Q: The target is the bacterial 16S rRNA (guanine(966)-N(2))-methyltransferase RsmD: MRVIRGKYGHRRFDVPKSFNARPTTDFAKENLFNILSNRFDFEGLSAIDLFSGTGSIALELVSRGCSSVTSIEKRREHAAFIRNLIKHLNEENCWRVFETDVFLFLERNKVCHRYDLVFADPPYALTELEQLPTKVLESNILAEDGLFILEHPKDFSFTEHPRFEEHRAYGSVNFTFFR

The starting design is a 69-residue minibinder: QEDEEEFEKMSKFQLMHRAQELIQEAEEAGRISEDEKYEYEFALMQIEYQDDPNAKALLLALIRILRRI

This is the structural model for those sequences.
């Protein structure tokens, strides 16, 4: 995976081929972060990356100076990869990973912390994908004035969701923004 | 005793990382269930977000428990 800008900009981090992870394209990630950098100063932000995978989005947030980044990842091998990366980069003070299921986390984590930025890139085959925005937004993990971003396939539309803000497409990658 | 002294020198974030390693080891060995693992993970998350002056003491106590199971 490649970091685009910030502290680790232009660096590559090898991901084991056995992971079979679907990466967000560099084009989609660059456009997403152009939007975010125009909206936020990353210093002072608390962000959570749901379905963090190999940590591509989380690492970009760290690289851009985000003060607190939390990764949620259910797969042990992926969580271990992220944990080793955090340790290798000496980023333990701002980046943490929890090996748990996103839906269990949302159900149990009602008062732990509210995040300024919530990102979710679920597996496209996830049967709960259509209900995911409602589950995230009702779990109270989003701070007042916070932003929730869902990556999803083109087959899904959330424009009728009560908290829908915006939709952007970059090739086959779709981001829907909720507030 | 020696391990105890090492842990007391660690930062809150290093203690968090060490606790997660112990949780993973205990689950892999069958000493805790998957549900118990999630309960420990949630306890760590709560400690992480509290600006509690006792956070390190809570983490050290949790690590002592995890090392005994």
């Amino acid at each position: 995976m490649r970091v685009i800008r910030g502290k680790y900009g232009h660096r590559r981090f090898d991901v084991p081929k056995s992971f079979n992870a679907r990466p967000t394209t560099d084009f989609a990630k660059e456009n997403l972060f152009n939007i975010l950098s125009n909206r936020f100063d990353f210093e002072g932000l608390s962000a959570i990356d749901l379905f963090s995978g190999t940590g591509s989005i989380a690492l970009e947030l760290v690289s851009r100076g985000c003060s607190s980044v939390t990764s949620i990842e259910k797969r042990r091998e992926h969580a271990a990869f992220i944990r080793n990366l955090i340790k290798h980069l000496n980023e333990e003070n701002c980046w943490r990973v929890f090996e748990t299921d996103v839906f269990l986390f949302l159900e149990r984590n009602k008062v732990c912390h509210r995040y300024d930025l919530v990102f979710a890139d679920p597996p496209y085959a996830l049967t709960e994908l259509e209900q995911l925005p409602t589950k995230v937004l009702e779990s109270n993990i989003l701070a007042e004035d916070g932003l929730f971003i869902l990556e999803h396939p083109k087959d899904f539309s959330f424009t009728e969701h009560p908290r829908f803000e915006e939709h952007r497409a970059y090739g086959s990658v779709n981001f829907t923004f909720f507030r | 005793q020696e391990d105890e002294e090492e842990f007391e020198k660690m930062s809150k974030f290093q203690l968090m990382h060490r606790a997660q390693e112990l949780i993973q080891e205990a689950e892999e060995a069958g000493r805790i269930s998957e549900d118990e693992k999630y309960e420990y993970e949630f306890a760590l998350m709560q400690i992480e977000y509290q600006d509690d002056p006792n956070a390190k003491a809570l983490l050290l106590a949790l690590i002592r428990i995890l090392r005994r199971i």

Where does it sit?

A: Its second and third helices lie against the target's strand residues Arg96, Val97 and Phe98, the following loop, and a helix bearing Leu104, Phe105 and Arg108. All structures and binding changes here are computed from modelled interfaces, not measured. Each round mutates the template, meaning the best design so far.

Q: Binder Glu39 forms a salt bridge with target Arg108. Does Glu39Ile gain or lose affinity?

A: Neither; predicted affinity is conserved. Isoleucine finds no lasting partner, and binder Phe42 slips off target Leu104 and Phe105. The salt bridge appears dispensable, but the template stays unchanged.

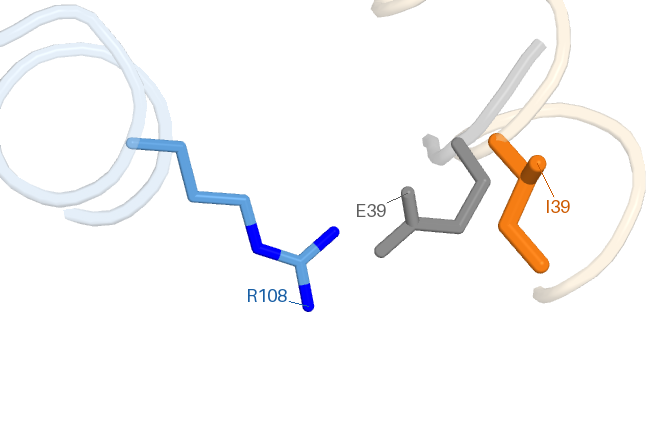
Glu39Ile beside target Arg108, with the old side chain gray, the new one orange and target residues blue. Only one of the repeated predictions is pictured each time, with dashes for its possible hydrogen bonds; the text follows the consensus of the predictions, so the two can differ.

Q: Binder Tyr38 rests against target Thr100 and Leu104. If I order Tyr38Phe, should I expect better or worse binding?

A: About the same in the model, so tyrosine stays. Phenylalanine keeps both contacts and reaches target Arg108, while binder Phe42 loses target Leu104 and Phe105. The hydroxyl seems to add little here.

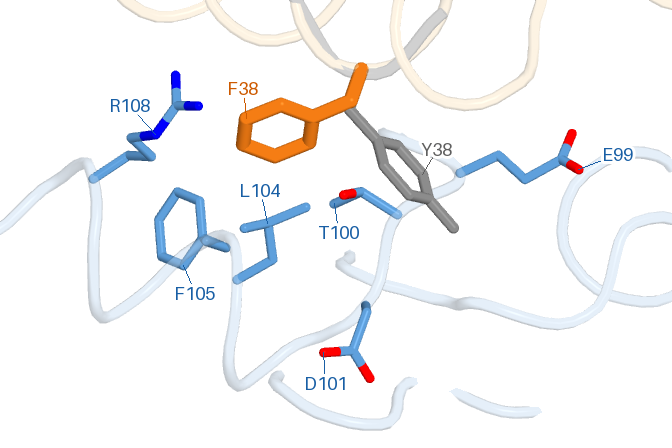
Tyr38Phe among target Thr100, Leu104 and Arg108.

Q: Binder Met45 lies against target Phe98 and Phe105, and binder Gln46 grazes target Cys112. Does Met45Leu with Gln46Glu reduce the hold?

A: No, the predicted hold is essentially unaffected, and neither mutation is kept. Leucine meets the same two rings, while glutamate makes no stable contact. This aromatic patch apparently accepts either hydrophobic side chain.

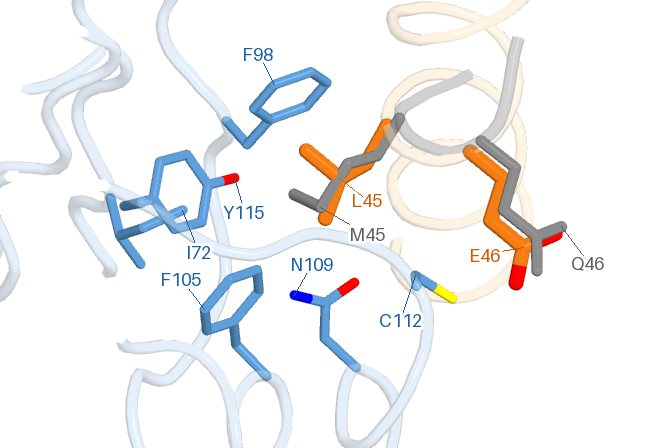
Met45Leu and Gln46Glu with target Phe98, Phe105 and Cys112.

Q: Binder Glu21, in helix 2, only brushes target Lys87. Does binding get worse or better with Glu21Ser?

A: Most likely neither, by the prediction. Serine has no persistent contact, and there is probably little to lose. The template keeps Glu21.

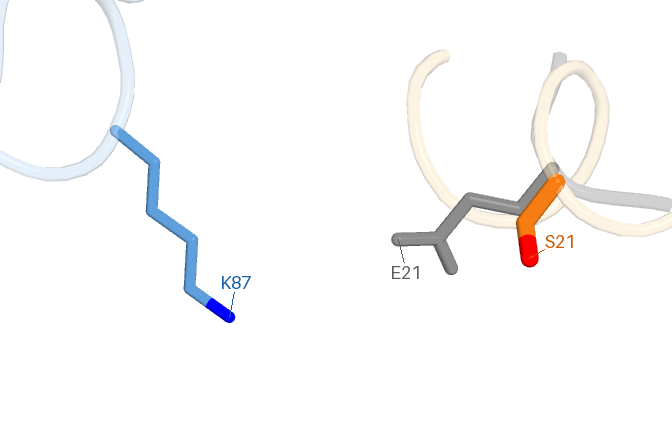
Glu21Ser near target Lys87.

Q: Binder Lys37 pairs with target Glu99, close to the like charge of target Arg76. Binder Glu48 lies along target Arg96 and forms a salt bridge with it. Is binding lower or higher after Lys37Arg plus Glu48Tyr?

A: Higher, as computed, and both enter the template. Arg37 keeps the salt bridge, presses against Glu99 and hydrogen-bonds to its backbone, though Arg76 remains close. Tyr48 lies against Arg96 and hydrogen-bonds to it, and binder Met16 now touches Arg96 too. Arginine offers more hydrogen-bond donors than lysine, and aromatic rings suit arginine's flat, charged end, so either mutation or both could be responsible.

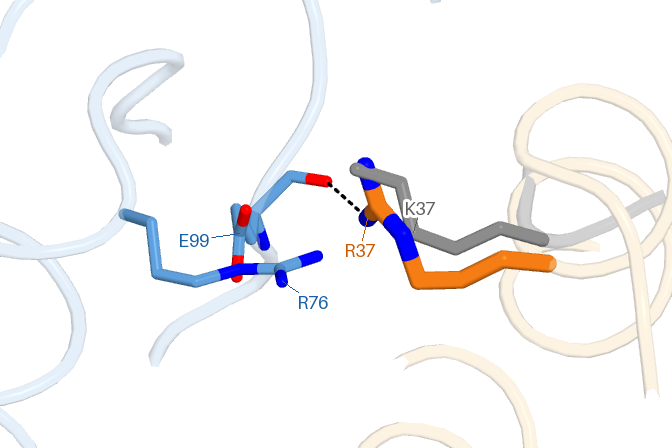
Lys37Arg with target Arg76 and Glu99.

Q: Binder Phe13, in helix 2, leans on the target's loop residues Glu92 and Asn93. Would one anticipate weaker binding from Phe13Asn?

A: No; better binding is predicted, and Asn13 is carried forward. It still touches Asn93 and adds a hydrogen bond to that residue's backbone. A small amide probably suits this polar loop better than a bulky hydrophobic ring.

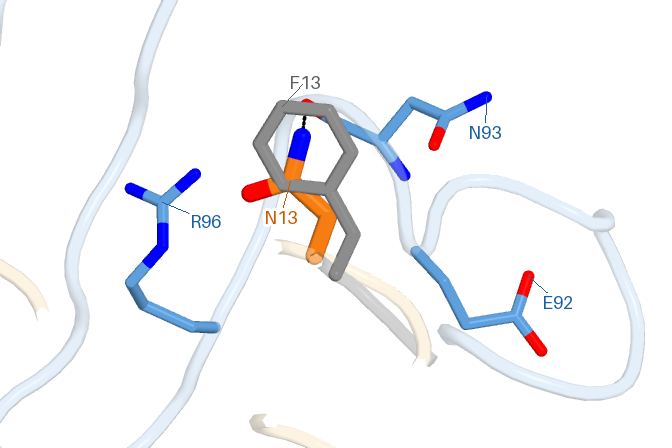
Phe13Asn beside target Glu92, Asn93 and Arg96.

Q: Binder Gln14 has no regular contact with the target. Does Gln14Ala gain or lose affinity?

A: Neither; modelled affinity is conserved. Alanine makes no lasting contact either, suggesting that the position lies outside the interface. Gln14 stays.

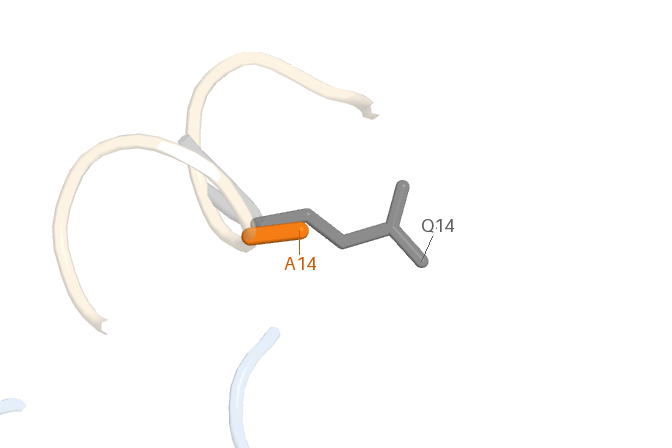
Gln14Ala, with no target residue close enough to draw.

Q: Binder Asn13 hydrogen-bonds to the backbone of target Asn93. Before I order Asn13Arg, does it bind better or worse than the template?

A: Far worse; predicted binding drops sharply, so Asn13 stays. The model cannot place this binder with confidence, leaving no contacts to interpret. Arginine may be too long for the spot, or be repelled by target Arg96, but that is conjecture.

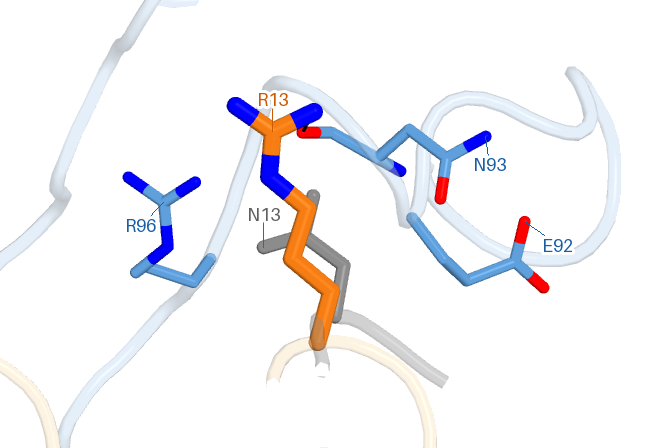
Asn13Arg with target Glu92, Asn93 and Arg96.

Q: Binder Glu41, in helix 3, skims target Phe98 and Glu99. Does Glu41Lys reduce the hold?

A: Yes, the predicted hold is reduced, and the mutation is dropped. Lysine gains packing and a salt bridge with Glu99 but approaches the positive target Arg83. Some packing appears elsewhere, yet binder Glu39 loses its bridge to target Arg108, and binder Tyr49 loses a hydrogen bond to target Thr70 and packing with target Tyr115. Repulsion and rearrangement may together outweigh the new charge pair.

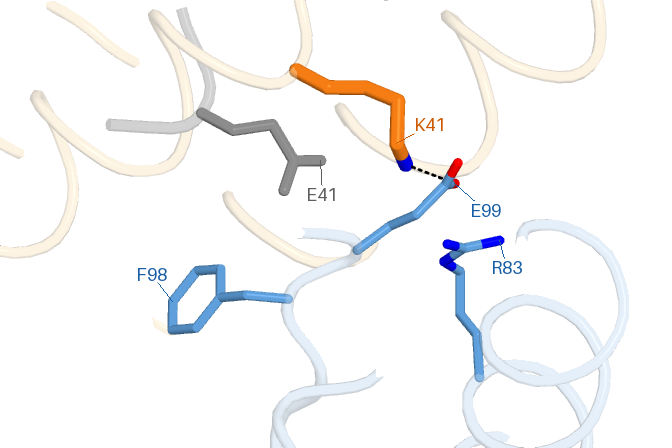
Glu41Lys among target Arg83, Phe98 and Glu99.

Q: Binder Tyr49 sits against target His113 and Tyr115 and hydrogen-bonds to target Thr70 and Tyr115. Does binding get worse or better with Tyr49His?

A: Worse, the model suggests, so the template is unchanged. Histidine touches target Cys112 and His113 and still bonds to Tyr115, but loses the Thr70 bond and the Tyr115 packing. It may keep much of a ring's bulk with fewer compensating interactions.

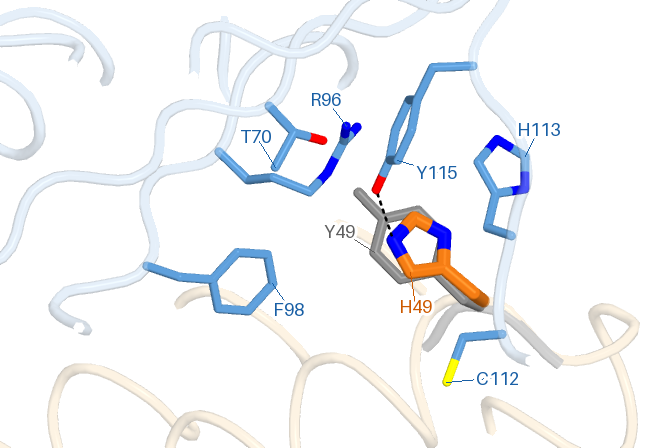
Tyr49His with target Thr70, Cys112, His113 and Tyr115.

Q: In this template, binder Glu21 and Glu27 form salt bridges with target Lys87 and Arg76, respectively. Is binding lower or higher after Glu21Ala plus Glu27Leu?

A: Neither; it is computed to be essentially the same, and both glutamates stay. Ala21 has no stable contact, Leu27 just reaches Arg76, and binder Glu34 comes near the like charge of target Glu99. Salt bridges often yield little because water competes for the charges, which may apply here.

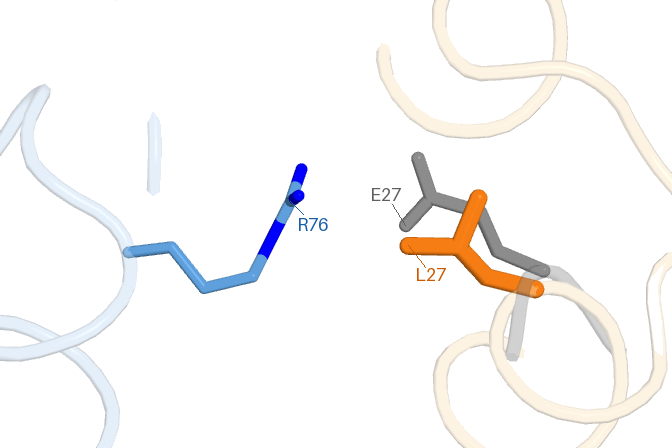
Glu27Leu beside target Arg76.

Q: Binder Gln20 hydrogen-bonds to the backbone of target Val97, while binder Glu41 lightly touches target Phe98 and Glu99. Would one anticipate weaker binding from Gln20Met with Glu41Asp?

A: Yes, weaker binding is predicted, and neither is adopted. Met20 merely grazes Val97 and Phe98, Asp41 settles against Phe98, and binder His17 loses its packing with target Ile86. Methionine cannot replace the amide's bond to the strand, a plausible cause, though the two mutations are not tested separately.

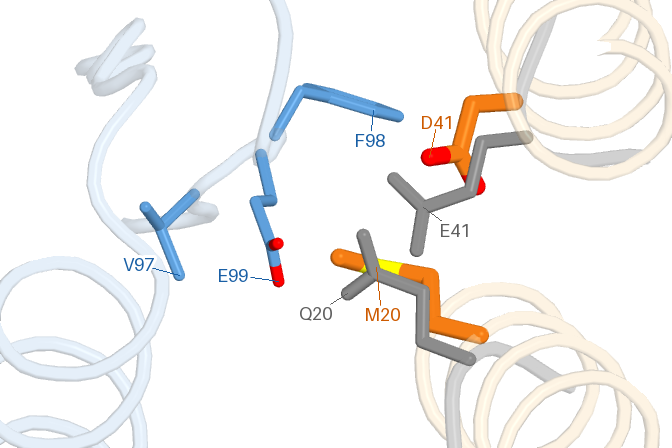
Gln20Met and Glu41Asp along target Val97, Phe98 and Glu99.

Q: Binder His17 contacts target Ile86, Glu92 and Arg96, and hydrogen-bonds to the target backbone at Glu92 and Trp95. Does His17Asn gain or lose affinity?

A: It gains predicted affinity and joins the template. Asn17 simply hydrogen-bonds to Arg96, but its neighbours rearrange. Binder Gln20 also bonds to Arg96, and binder Asn13 shifts from target Asn93 to the Glu92 backbone. Binder Glu28 gains a salt bridge with target Arg76, while binder Glu21 loses its own with target Lys87. The smaller residue may allow a better polar network around Arg96.

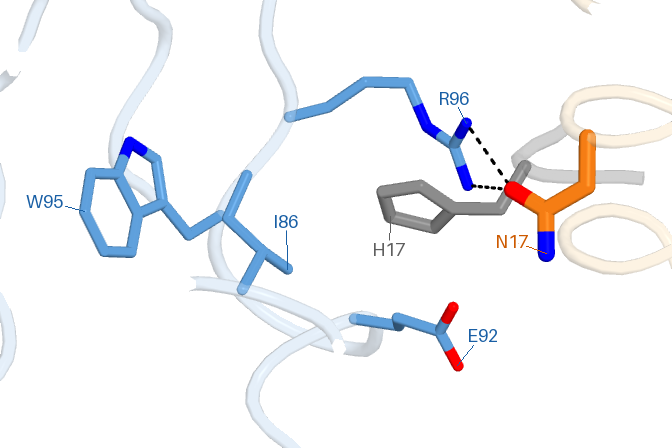
His17Asn among target Ile86, Glu92, Trp95 and Arg96.

Q: Binder Tyr49 still engages target Thr70, His113 and Tyr115. If I order Tyr49Ala, should I expect better or worse binding?

A: Better; modelled binding improves, and Ala49 is kept. It trades those contacts for target Val111. Binder Gln46 also reaches Val111 and binder Leu44 meets target Phe98, although binder Arg37 loses its packing against target Glu99. Removing the ring may let helix 3 seat more closely, which histidine, still bulky, would not allow.

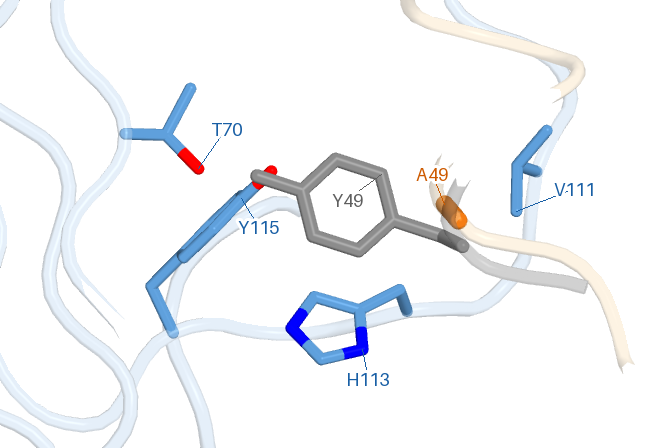
Tyr49Ala with target Thr70, Val111, His113 and Tyr115.

Q: Binder Tyr38 now lies against target Lys74, Thr100 and Asp101, its backbone bonded to Thr100. Binder Leu44 touches target Phe98. Does Tyr38Asp with Leu44Ile reduce the hold?

A: Yes, the predicted hold is greatly reduced, and both are discarded. Asp38 touches target Leu104 instead, while Ile44 still meets Phe98. Binder Asn13 and Asn17 lose their hydrogen bonds to target Arg96, and binder Glu27 nears the like-charged target Glu99, despite some new packing elsewhere. Since phenylalanine is tolerated in an earlier template, losing the ring and adding negative charge near Asp101 is a likely cause, but Leu44Ile may contribute.

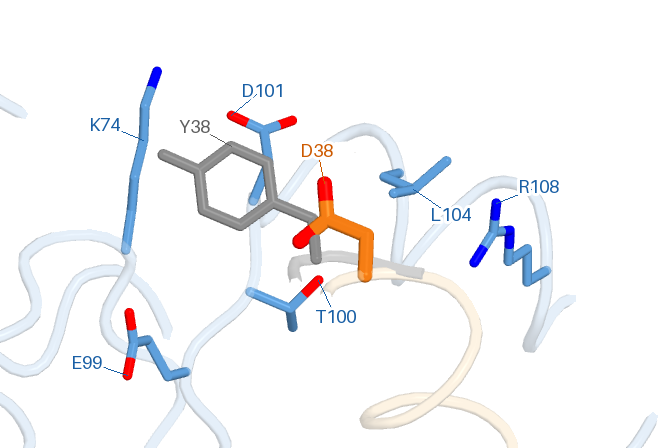
Tyr38Asp among target Lys74, Thr100, Asp101 and Leu104.

Q: Which design comes out best overall?

A: The one carrying Phe13Asn, His17Asn, Lys37Arg, Glu48Tyr and Tyr49Ala: QEDEEEFEKMSKNQLMNRAQELIQEAEEAGRISEDERYEYEFALMQIYAQDDPNAKALLLALIRILRRI

It is predicted to bind far better than the start, with a confidently modelled interface.

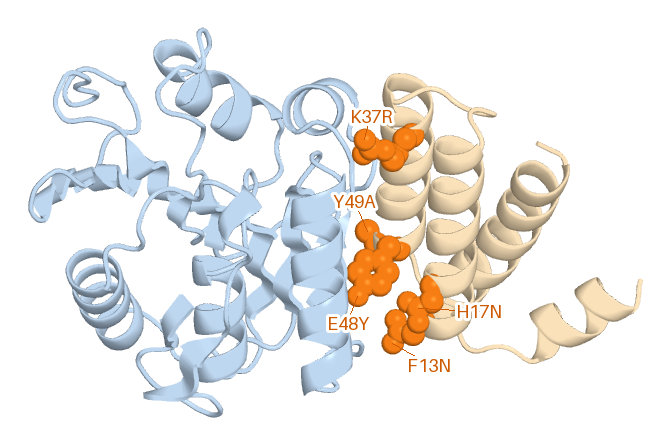
The final complex, with the target pale blue, the binder pale orange and side chains that differ from the start as orange spheres.

Q: What does this target want from a binder?

A: On binder helix 2, the predictions favor neutral amides. Asn13, Asn17 and Gln20 all hydrogen-bond to target Arg96, with further bonds to the target backbone at Glu92 and Val97.

On binder helix 3, they favor Arg37 for target Glu99 and Tyr48 for target Arg96, though these are supported only as a pair. They also favor an aromatic ring at position 38 and a small residue at 49, beside target Val111. Binder Phe42, Leu44 and Met45 cover the target's hydrophobic Phe98, Leu104 and Phe105, and leucine appears acceptable at 45. Salt bridges from binder positions 21, 27 and 39 seem optional.

The predictions disfavor arginine at binder position 13, lysine at 41 and histidine at 49. Paired mutations also argue, less directly, against giving up the amide at 20 or replacing the ring at 38 with an acid.